# Editing an antibody against an HTH hxlR-type domain-containing protein

The target was an HTH hxlR-type domain-containing protein from Eubacteriales.

Target sequence: MKPQTTMTEGFKLIHDIFRLRWIPEIISTIGEGYHGYNEILSQIDFLSNTELNRKLKVLLERNVIDKKESEGYYLNEFGEDLHHIFKHFSDMSDKYLT

Starting antibody Fv, with heavy chain (HC) and light chain (LC) each numbered sequentially: VH: DVKLQESGGGLVQPGGSLKLSCAASGFTFLLYSMSWVRQTPEKRLEWVAYIRAGDDDTYYPDTVKGRFTISRDNAKNTLYLQMNSLKEDTAMYYCARAKGPFPSGKVFAVWGAGTTVTVSS VL: DIQMTQSPSSLSASLGGKVTITCKASQDIQKILAWYQHKPGKGPRLLIHYADRLEPGIPSRFSGSGSGRDYSFSISNLEPEDIATYYCLQRLSGATFGGGTKLEIK

The two are predicted to dock like this:
């Protein structure tokens, strides 16, 4: 039996974003206040320029981030919610997995 | 408290091998990328190995590539450095942890106190 | 490979004074540069990342600046616990430390 349509659609949307490599790191980096291209690159080990460009394009197309002219990349409301989920993972690992 | 403790250092002959260990506690080891960094007798700091959390992808500078192997045992919360064909490798060896799991920070944020390796005849 | 040239190799200063250490990269490293403090018998301590961002718990008398190839690190109001060797680190590509600066307080 299929769960409620809204929950199933929400899971697929979020999963479609989460499964992409680098996406959690990039969202979290922007959410921590690193808005410039080079600022983002400076926080994620071994992320190439090619991969960052590709993933920023995906995040823009999926309405997770906005680009503010001359200021850089910012999370929109959806992106802020995703960042909260990732931050909660870090908090839980500190509390429960040590 | 976050703690890293290296062990396994000692005196070894040129051409010999040695395996270092780093015991980790106070954090969820499997979520953090880890590194080895050494300080030479001349007091220079040199990165020698990096292992990424998750996929365990490894990275080395040319000076040790092919001779050193970084590995980890997440069940034992232990990082390793296998060093082979030792030559000009006398140094204090430190293990180091990334700043965070998200983001990692591209820095060596937490360090142990180090273990000494001496290569001499 | 990116080379880092750190100056000076040693310096001596008075309590309450100010010192400045510089690092020059062989190429533009886009502010992907950190500063470390290292005392004998301990592992290095991260002070500053991304050229000018202080780590939590680091006193504001430590500061960093720079861009491109040229970076500076300063300690004001020198205290006895600042006796250490200081290193810069680039992380644009791989990892390269500067040669270090041994600070003594007279």

All structures and changes in binding described here came from computation, and none was measured.

## 1. HC G105R

The edit G105R, in HC CDR-H3, scored below the starting design, which served as the reference. HC G105 had formed a hydrogen bond between its backbone and that of target Q43. With arginine there, the complex could not be modelled with confidence, so no new contacts could be read. A long, charged side chain may have been hard to accommodate so close to the target helix, although that remained an inference. Glycine was kept.

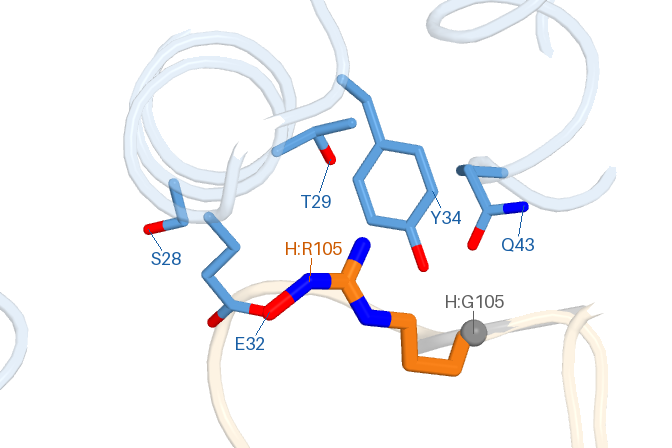
HC G105R beside target S28, T29, E32, Y34 and Q43, with the old side chain in gray, the new one in orange and the target's residues in blue. Throughout, dashed lines are the polar contacts of just the one model drawn; some don't hold up in repeat predictions, and the text doesn't count them.

## 2. HC S104G

One position earlier in CDR-H3, HC S104G had a neutral predicted effect. The serine had hydrogen-bonded to target D45 and to the backbones of Q43 and D45, whereas glycine only brushed Q43. Since those bonds could be lost at no apparent cost, they probably contributed little, perhaps because water could satisfy the same groups. The reference was unchanged.

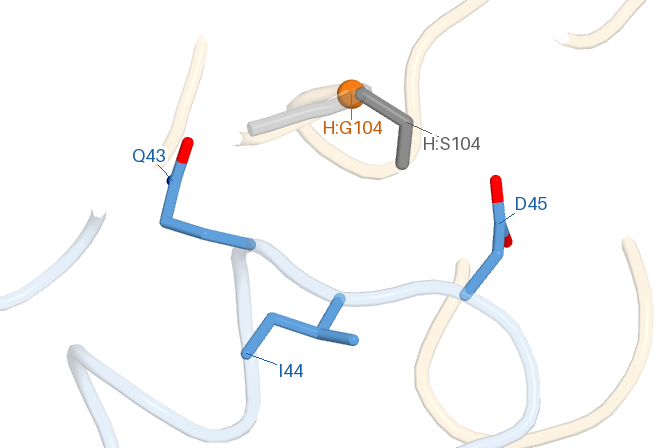
HC S104G with target Q43, I44 and D45.

## 3. HC F102W

Enlarging an aromatic ring in CDR-H3 with HC F102W left the candidate level with the reference. Phenylalanine had rested against P24 and E25 in a target helix. Tryptophan kept both contacts and also reached target F86. The site evidently had room for either ring, but the extra contact brought no predicted benefit, and phenylalanine stayed.

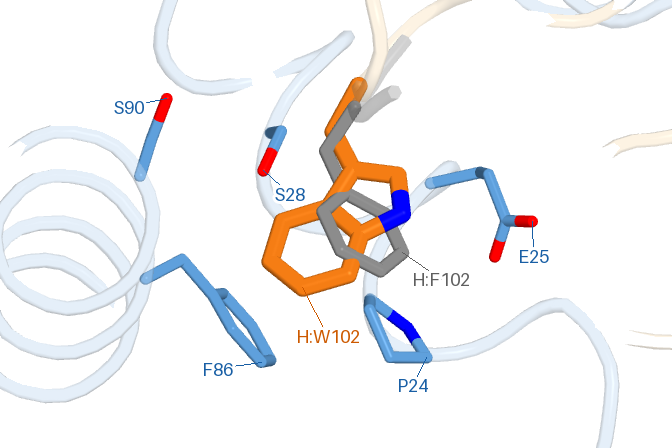
HC F102W among target P24, E25, S28, F86 and S90.

## 4. HC unchanged, LC Q30N

The CDR-L1 edit LC Q30N scored alongside the reference. Glutamine had only grazed target N38 and L41, and asparagine packed against N38. The edit shortened the side chain by one carbon while preserving its amide, and this similarity may explain the tolerance. It was not carried forward.

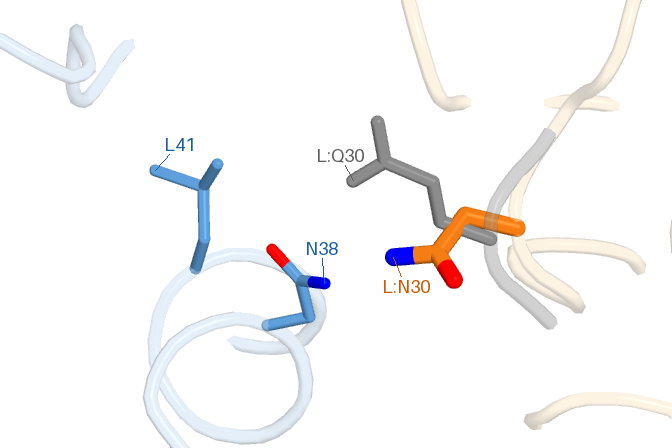
LC Q30N next to target N38 and L41.

## 5. HC T28R

For HC T28R, in CDR-H1, the predicted effect was large and positive. Threonine had packed against target S93 and hydrogen-bonded to its backbone. Arginine instead lay against D94 and T98 at the target's C-terminal end, forming a salt bridge with D94 and a hydrogen bond with T98. Its length and positive charge plausibly let it use an acidic partner that the short, neutral threonine could not.

Contacts also shifted elsewhere. HC K106 gained packing against target L41 and hydrogen bonds to the backbones of L41 and S42. Meanwhile, HC Y50 lost its hydrogen bond to target D45, HC D55 its salt bridge to R21, and HC S104 its bond to the Q43 backbone. The gain may therefore have reflected a resettled interface as well as the new charge pair. This candidate became the reference.

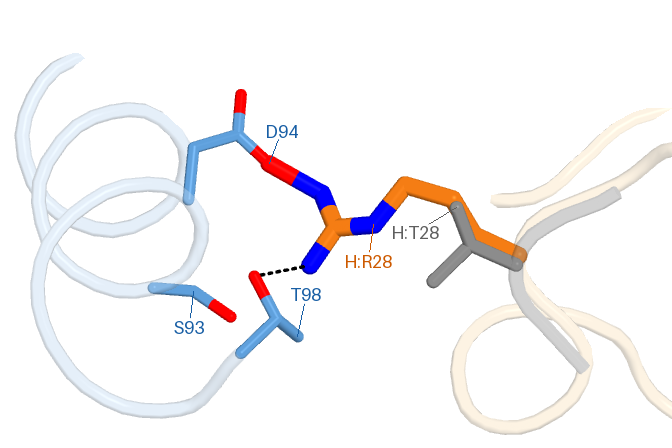
HC T28R with target S93, D94 and T98, the old binder laid onto the new pose.

## 6. HC K106R

With HC R28 in place, the CDR-H3 edit HC K106R scored above the reference. Lysine had packed against target L41, S42, I44 and D45, where a helix gave way to a loop. It had hydrogen-bonded to the backbones of L41 and L47, and its own backbone had bonded to that of S42.

Arginine retained all the packing and bonded to the backbones of L41, I44 and L47, although the S42 bond disappeared. Its broad guanidinium group can donate hydrogen bonds in several directions, which probably suited this cluster of backbone carbonyls better than the single amino group of lysine. HC R28 lost its hydrogen bond to target T98, suggesting that this bond was dispensable. The new reference carried both T28R and K106R.

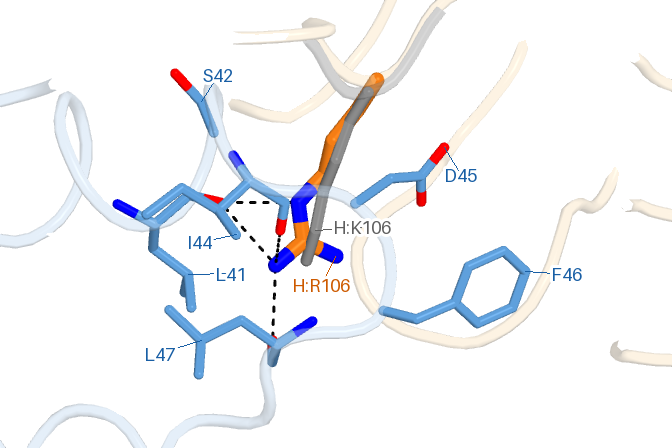
HC K106R against target L41, S42, I44, D45, F46 and L47.

## 7. LC R91K

The opposite exchange in CDR-L3, LC R91K, made no appreciable difference to predicted binding. Both residues formed a salt bridge with target D45, and HC S104 gained a hydrogen bond to the D45 backbone in the candidate. Unlike HC position 106, this site seemed equally well served by either positive side chain. The reference kept its arginine.

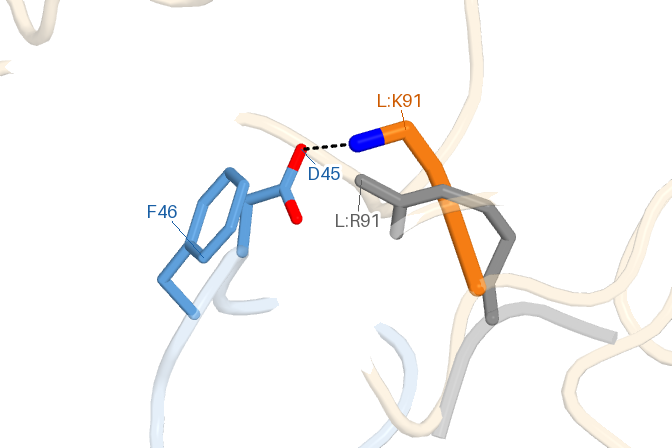
LC R91K near target D45 and F46.

## 8. LC L92P

The neighbouring CDR-L3 edit LC L92P scored far below the reference. Leucine had made only glancing contact with target L41 and N49, and proline made no consistent contact with the target. Elsewhere, HC R28 gained a hydrogen bond to target S93.

These small changes did not explain so large a drop. Proline restricts the backbone and lacks an amide hydrogen, so it may have distorted the loop that presented LC R91 to target D45. The edit was discarded.

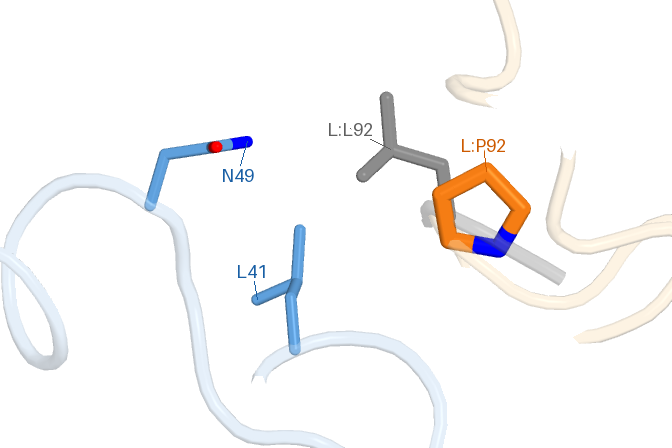
LC L92P with target L41 and N49.

## 9. LC L92V

At the same position, LC L92V was neutral in its predicted effect. Valine still touched target L41 lightly, but lost leucine's marginal contact with N49. Tolerance of a smaller hydrophobic residue supported the inference that proline's penalty arose from its backbone constraints rather than from the loss of leucine. The reference remained as it was.

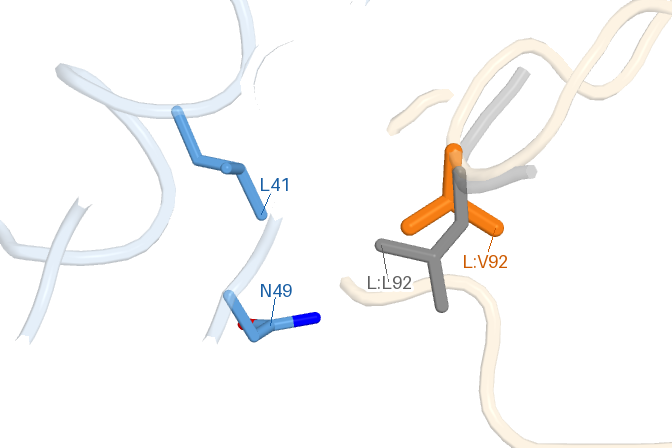
LC L92V with target L41 and N49.

## 10. HC S104N

The candidate carrying HC S104N, in CDR-H3, scored about the same as the reference. By this stage, the serine made only faint contact with target Q43 and D45. Asparagine formed a backbone-to-backbone hydrogen bond with Q43, while HC G105 exchanged its bond to the Q43 backbone for one to the side chain. HC P103 also gained packing against target E32 and Y34.

The loop thus appeared to redistribute its contacts without a net gain. As with glycine earlier, the side chain at this position mattered little, and serine was retained.

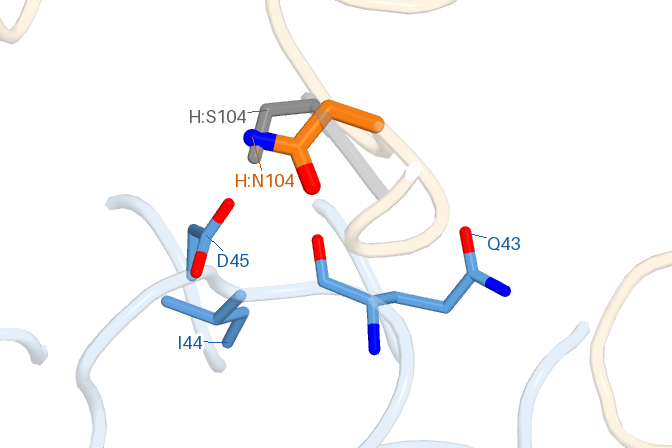
HC S104N beside target Q43, I44 and D45.

## 11. HC Y59F

Removing a hydroxyl group from CDR-H2 through HC Y59F left predicted binding essentially unchanged. Tyrosine had packed against target F46 and hydrogen-bonded to R21. Phenylalanine preserved the packing but could not make the bond, and the salt bridge from HC D57 to target R21 also disappeared. The polar contacts to R21 therefore seemed to add little. The ring contact might have mattered more, but this edit did not test it. Tyrosine stayed.

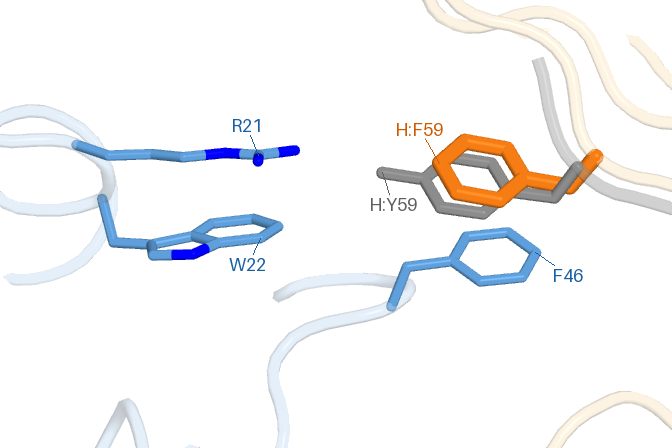
HC Y59F with target R21, W22 and F46.

## 12. HC G105F

HC G105F, in CDR-H3, scored neither clearly above nor below the reference. Glycine's backbone hydrogen bond to target Q43 gave way to phenylalanine packing against Y34, S42 and Q43. Around it, HC F102 gained contact with target I44 and lost S28, while HC P103 moved from Q43 to E32. HC S104 gained a backbone hydrogen bond to Q43, and HC R106 lost its packing against L41.

These gains and losses may have cancelled out. Because a large ring was tolerated, bulk alone was an unlikely explanation for the earlier G105R result. Arginine's charge or shape could have been responsible, although the two edits were made on different references. G105F was not adopted.

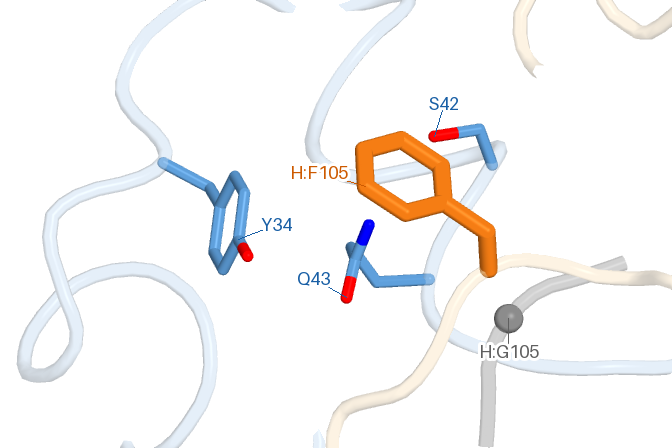
HC G105F against target Y34, S42 and Q43.

## 13. LC Q30F

Placing phenylalanine in CDR-L1 with LC Q30F had a strongly negative predicted effect. In the current reference, glutamine hydrogen-bonded to target N38 and N49 and packed against N38. Phenylalanine kept the packing but lost both bonds.

An amide can both donate and accept hydrogen bonds, making it a natural partner for two asparagines, whereas a bulky nonpolar ring could have left them unsatisfied. This reading agreed with the tolerance of Q30N, although that edit was made before glutamine had formed these bonds. Glutamine was kept.

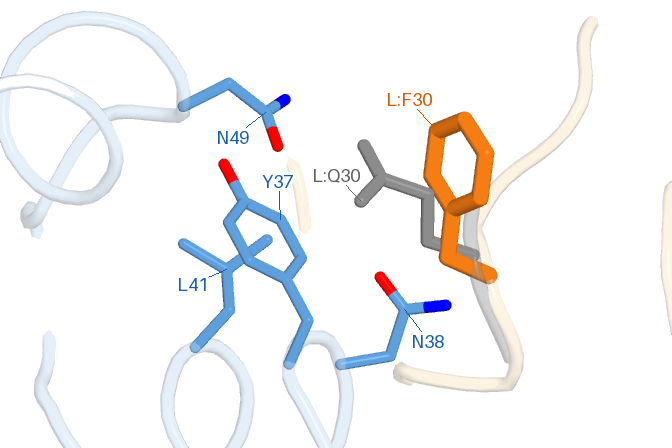
LC Q30F among target Y37, N38, L41 and N49.

## 14. HC P103G

The CDR-H3 edit HC P103G scored below the reference. Proline had packed against target Q43, which glycine scarcely reached, and the adjacent HC F102 lost its contact with target S28. Replacing a rigid ring with the most flexible residue probably both removed a packing surface and loosened the loop's hold on the phenylalanine. Proline remained.

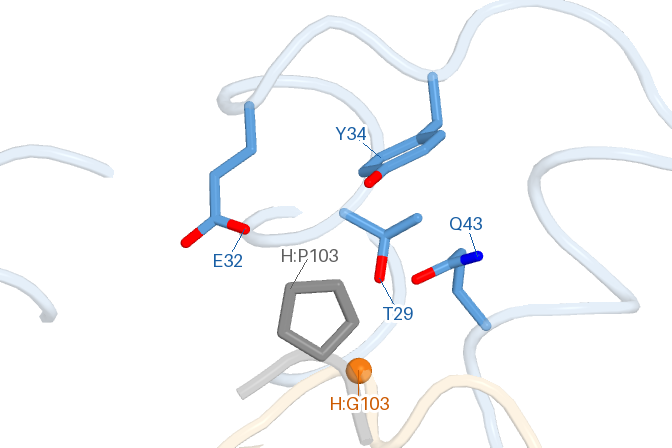
HC P103G near target T29, E32, Y34 and Q43.

## 15. HC R106L

With HC R106L, in CDR-H3, the candidate fell far below the reference in predicted binding. Arginine had bonded to the backbones of target L41, I44 and L47 while packing against L41, S42, I44 and D45. The leucine variant gave no reliable model of the complex, so its contacts were unknown. Leucine is shorter and has no side-chain hydrogen-bond donor. Taken with the comparison of lysine and arginine, this suggested that the site needed a long, positive donor and that hydrophobic packing could not substitute. The edit was rejected.

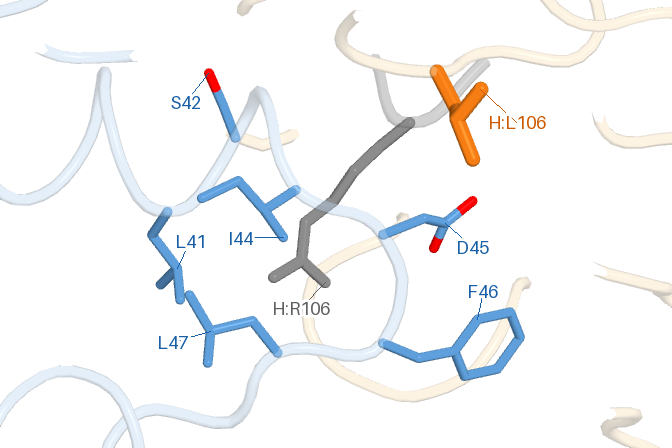
HC R106L with target L41, S42, I44, D45, F46 and L47, the variant laid onto the earlier design's pose.

## What the predictions favored

The best design was candidate 6, which combined HC T28R and HC K106R. It scored far above the starting design in predicted binding, and its interface was modelled with moderate confidence.

Final sequence: VH: DVKLQESGGGLVQPGGSLKLSCAASGFRFLLYSMSWVRQTPEKRLEWVAYIRAGDDDTYYPDTVKGRFTISRDNAKNTLYLQMNSLKEDTAMYYCARAKGPFPSGRVFAVWGAGTTVTVSS VL: DIQMTQSPSSLSASLGGKVTITCKASQDIQKILAWYQHKPGKGPRLLIHYADRLEPGIPSRFSGSGSGRDYSFSISNLEPEDIATYYCLQRLSGATFGGGTKLEIK

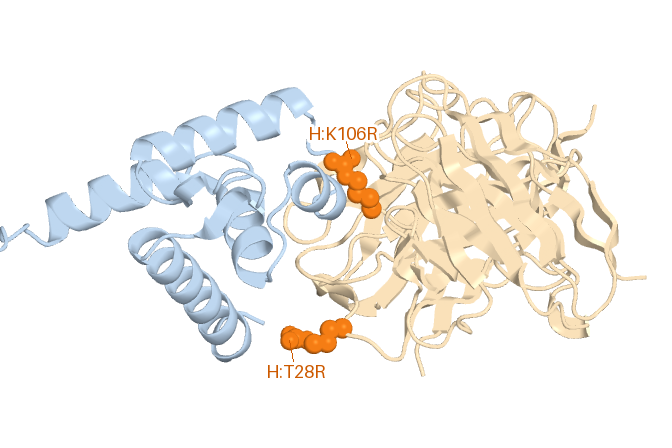
The whole final complex, with the target in pale blue, the binder in pale orange and the side chains that differ from the start as orange spheres.

The predictions favored arginine at two sites: HC 106, donating hydrogen bonds to the backbones of target L41, I44 and L47, and HC 28, pairing with target D94. They also favored an amide at LC 30, facing target N38 and N49, and a rigid proline at HC 103, against Q43.

Other contacts allowed some choice. Arginine or lysine at LC 91 paired with target D45, either ring tried at HC 102 covered P24 and E25, and tyrosine or phenylalanine at HC 59 met F46. Further contacts, including HC W47 and Y50 on target F46 and LC Y50 and R53 on E39, were never tested by an edit.

The predictions argued against leucine at HC 106, phenylalanine at LC 30, proline at LC 92, glycine at HC 103 and arginine at HC 105. Extra packing alone brought no clear gain. In these models, the target favored long, positive side chains placed at its backbone carbonyls and at D94, on loops that kept their shape.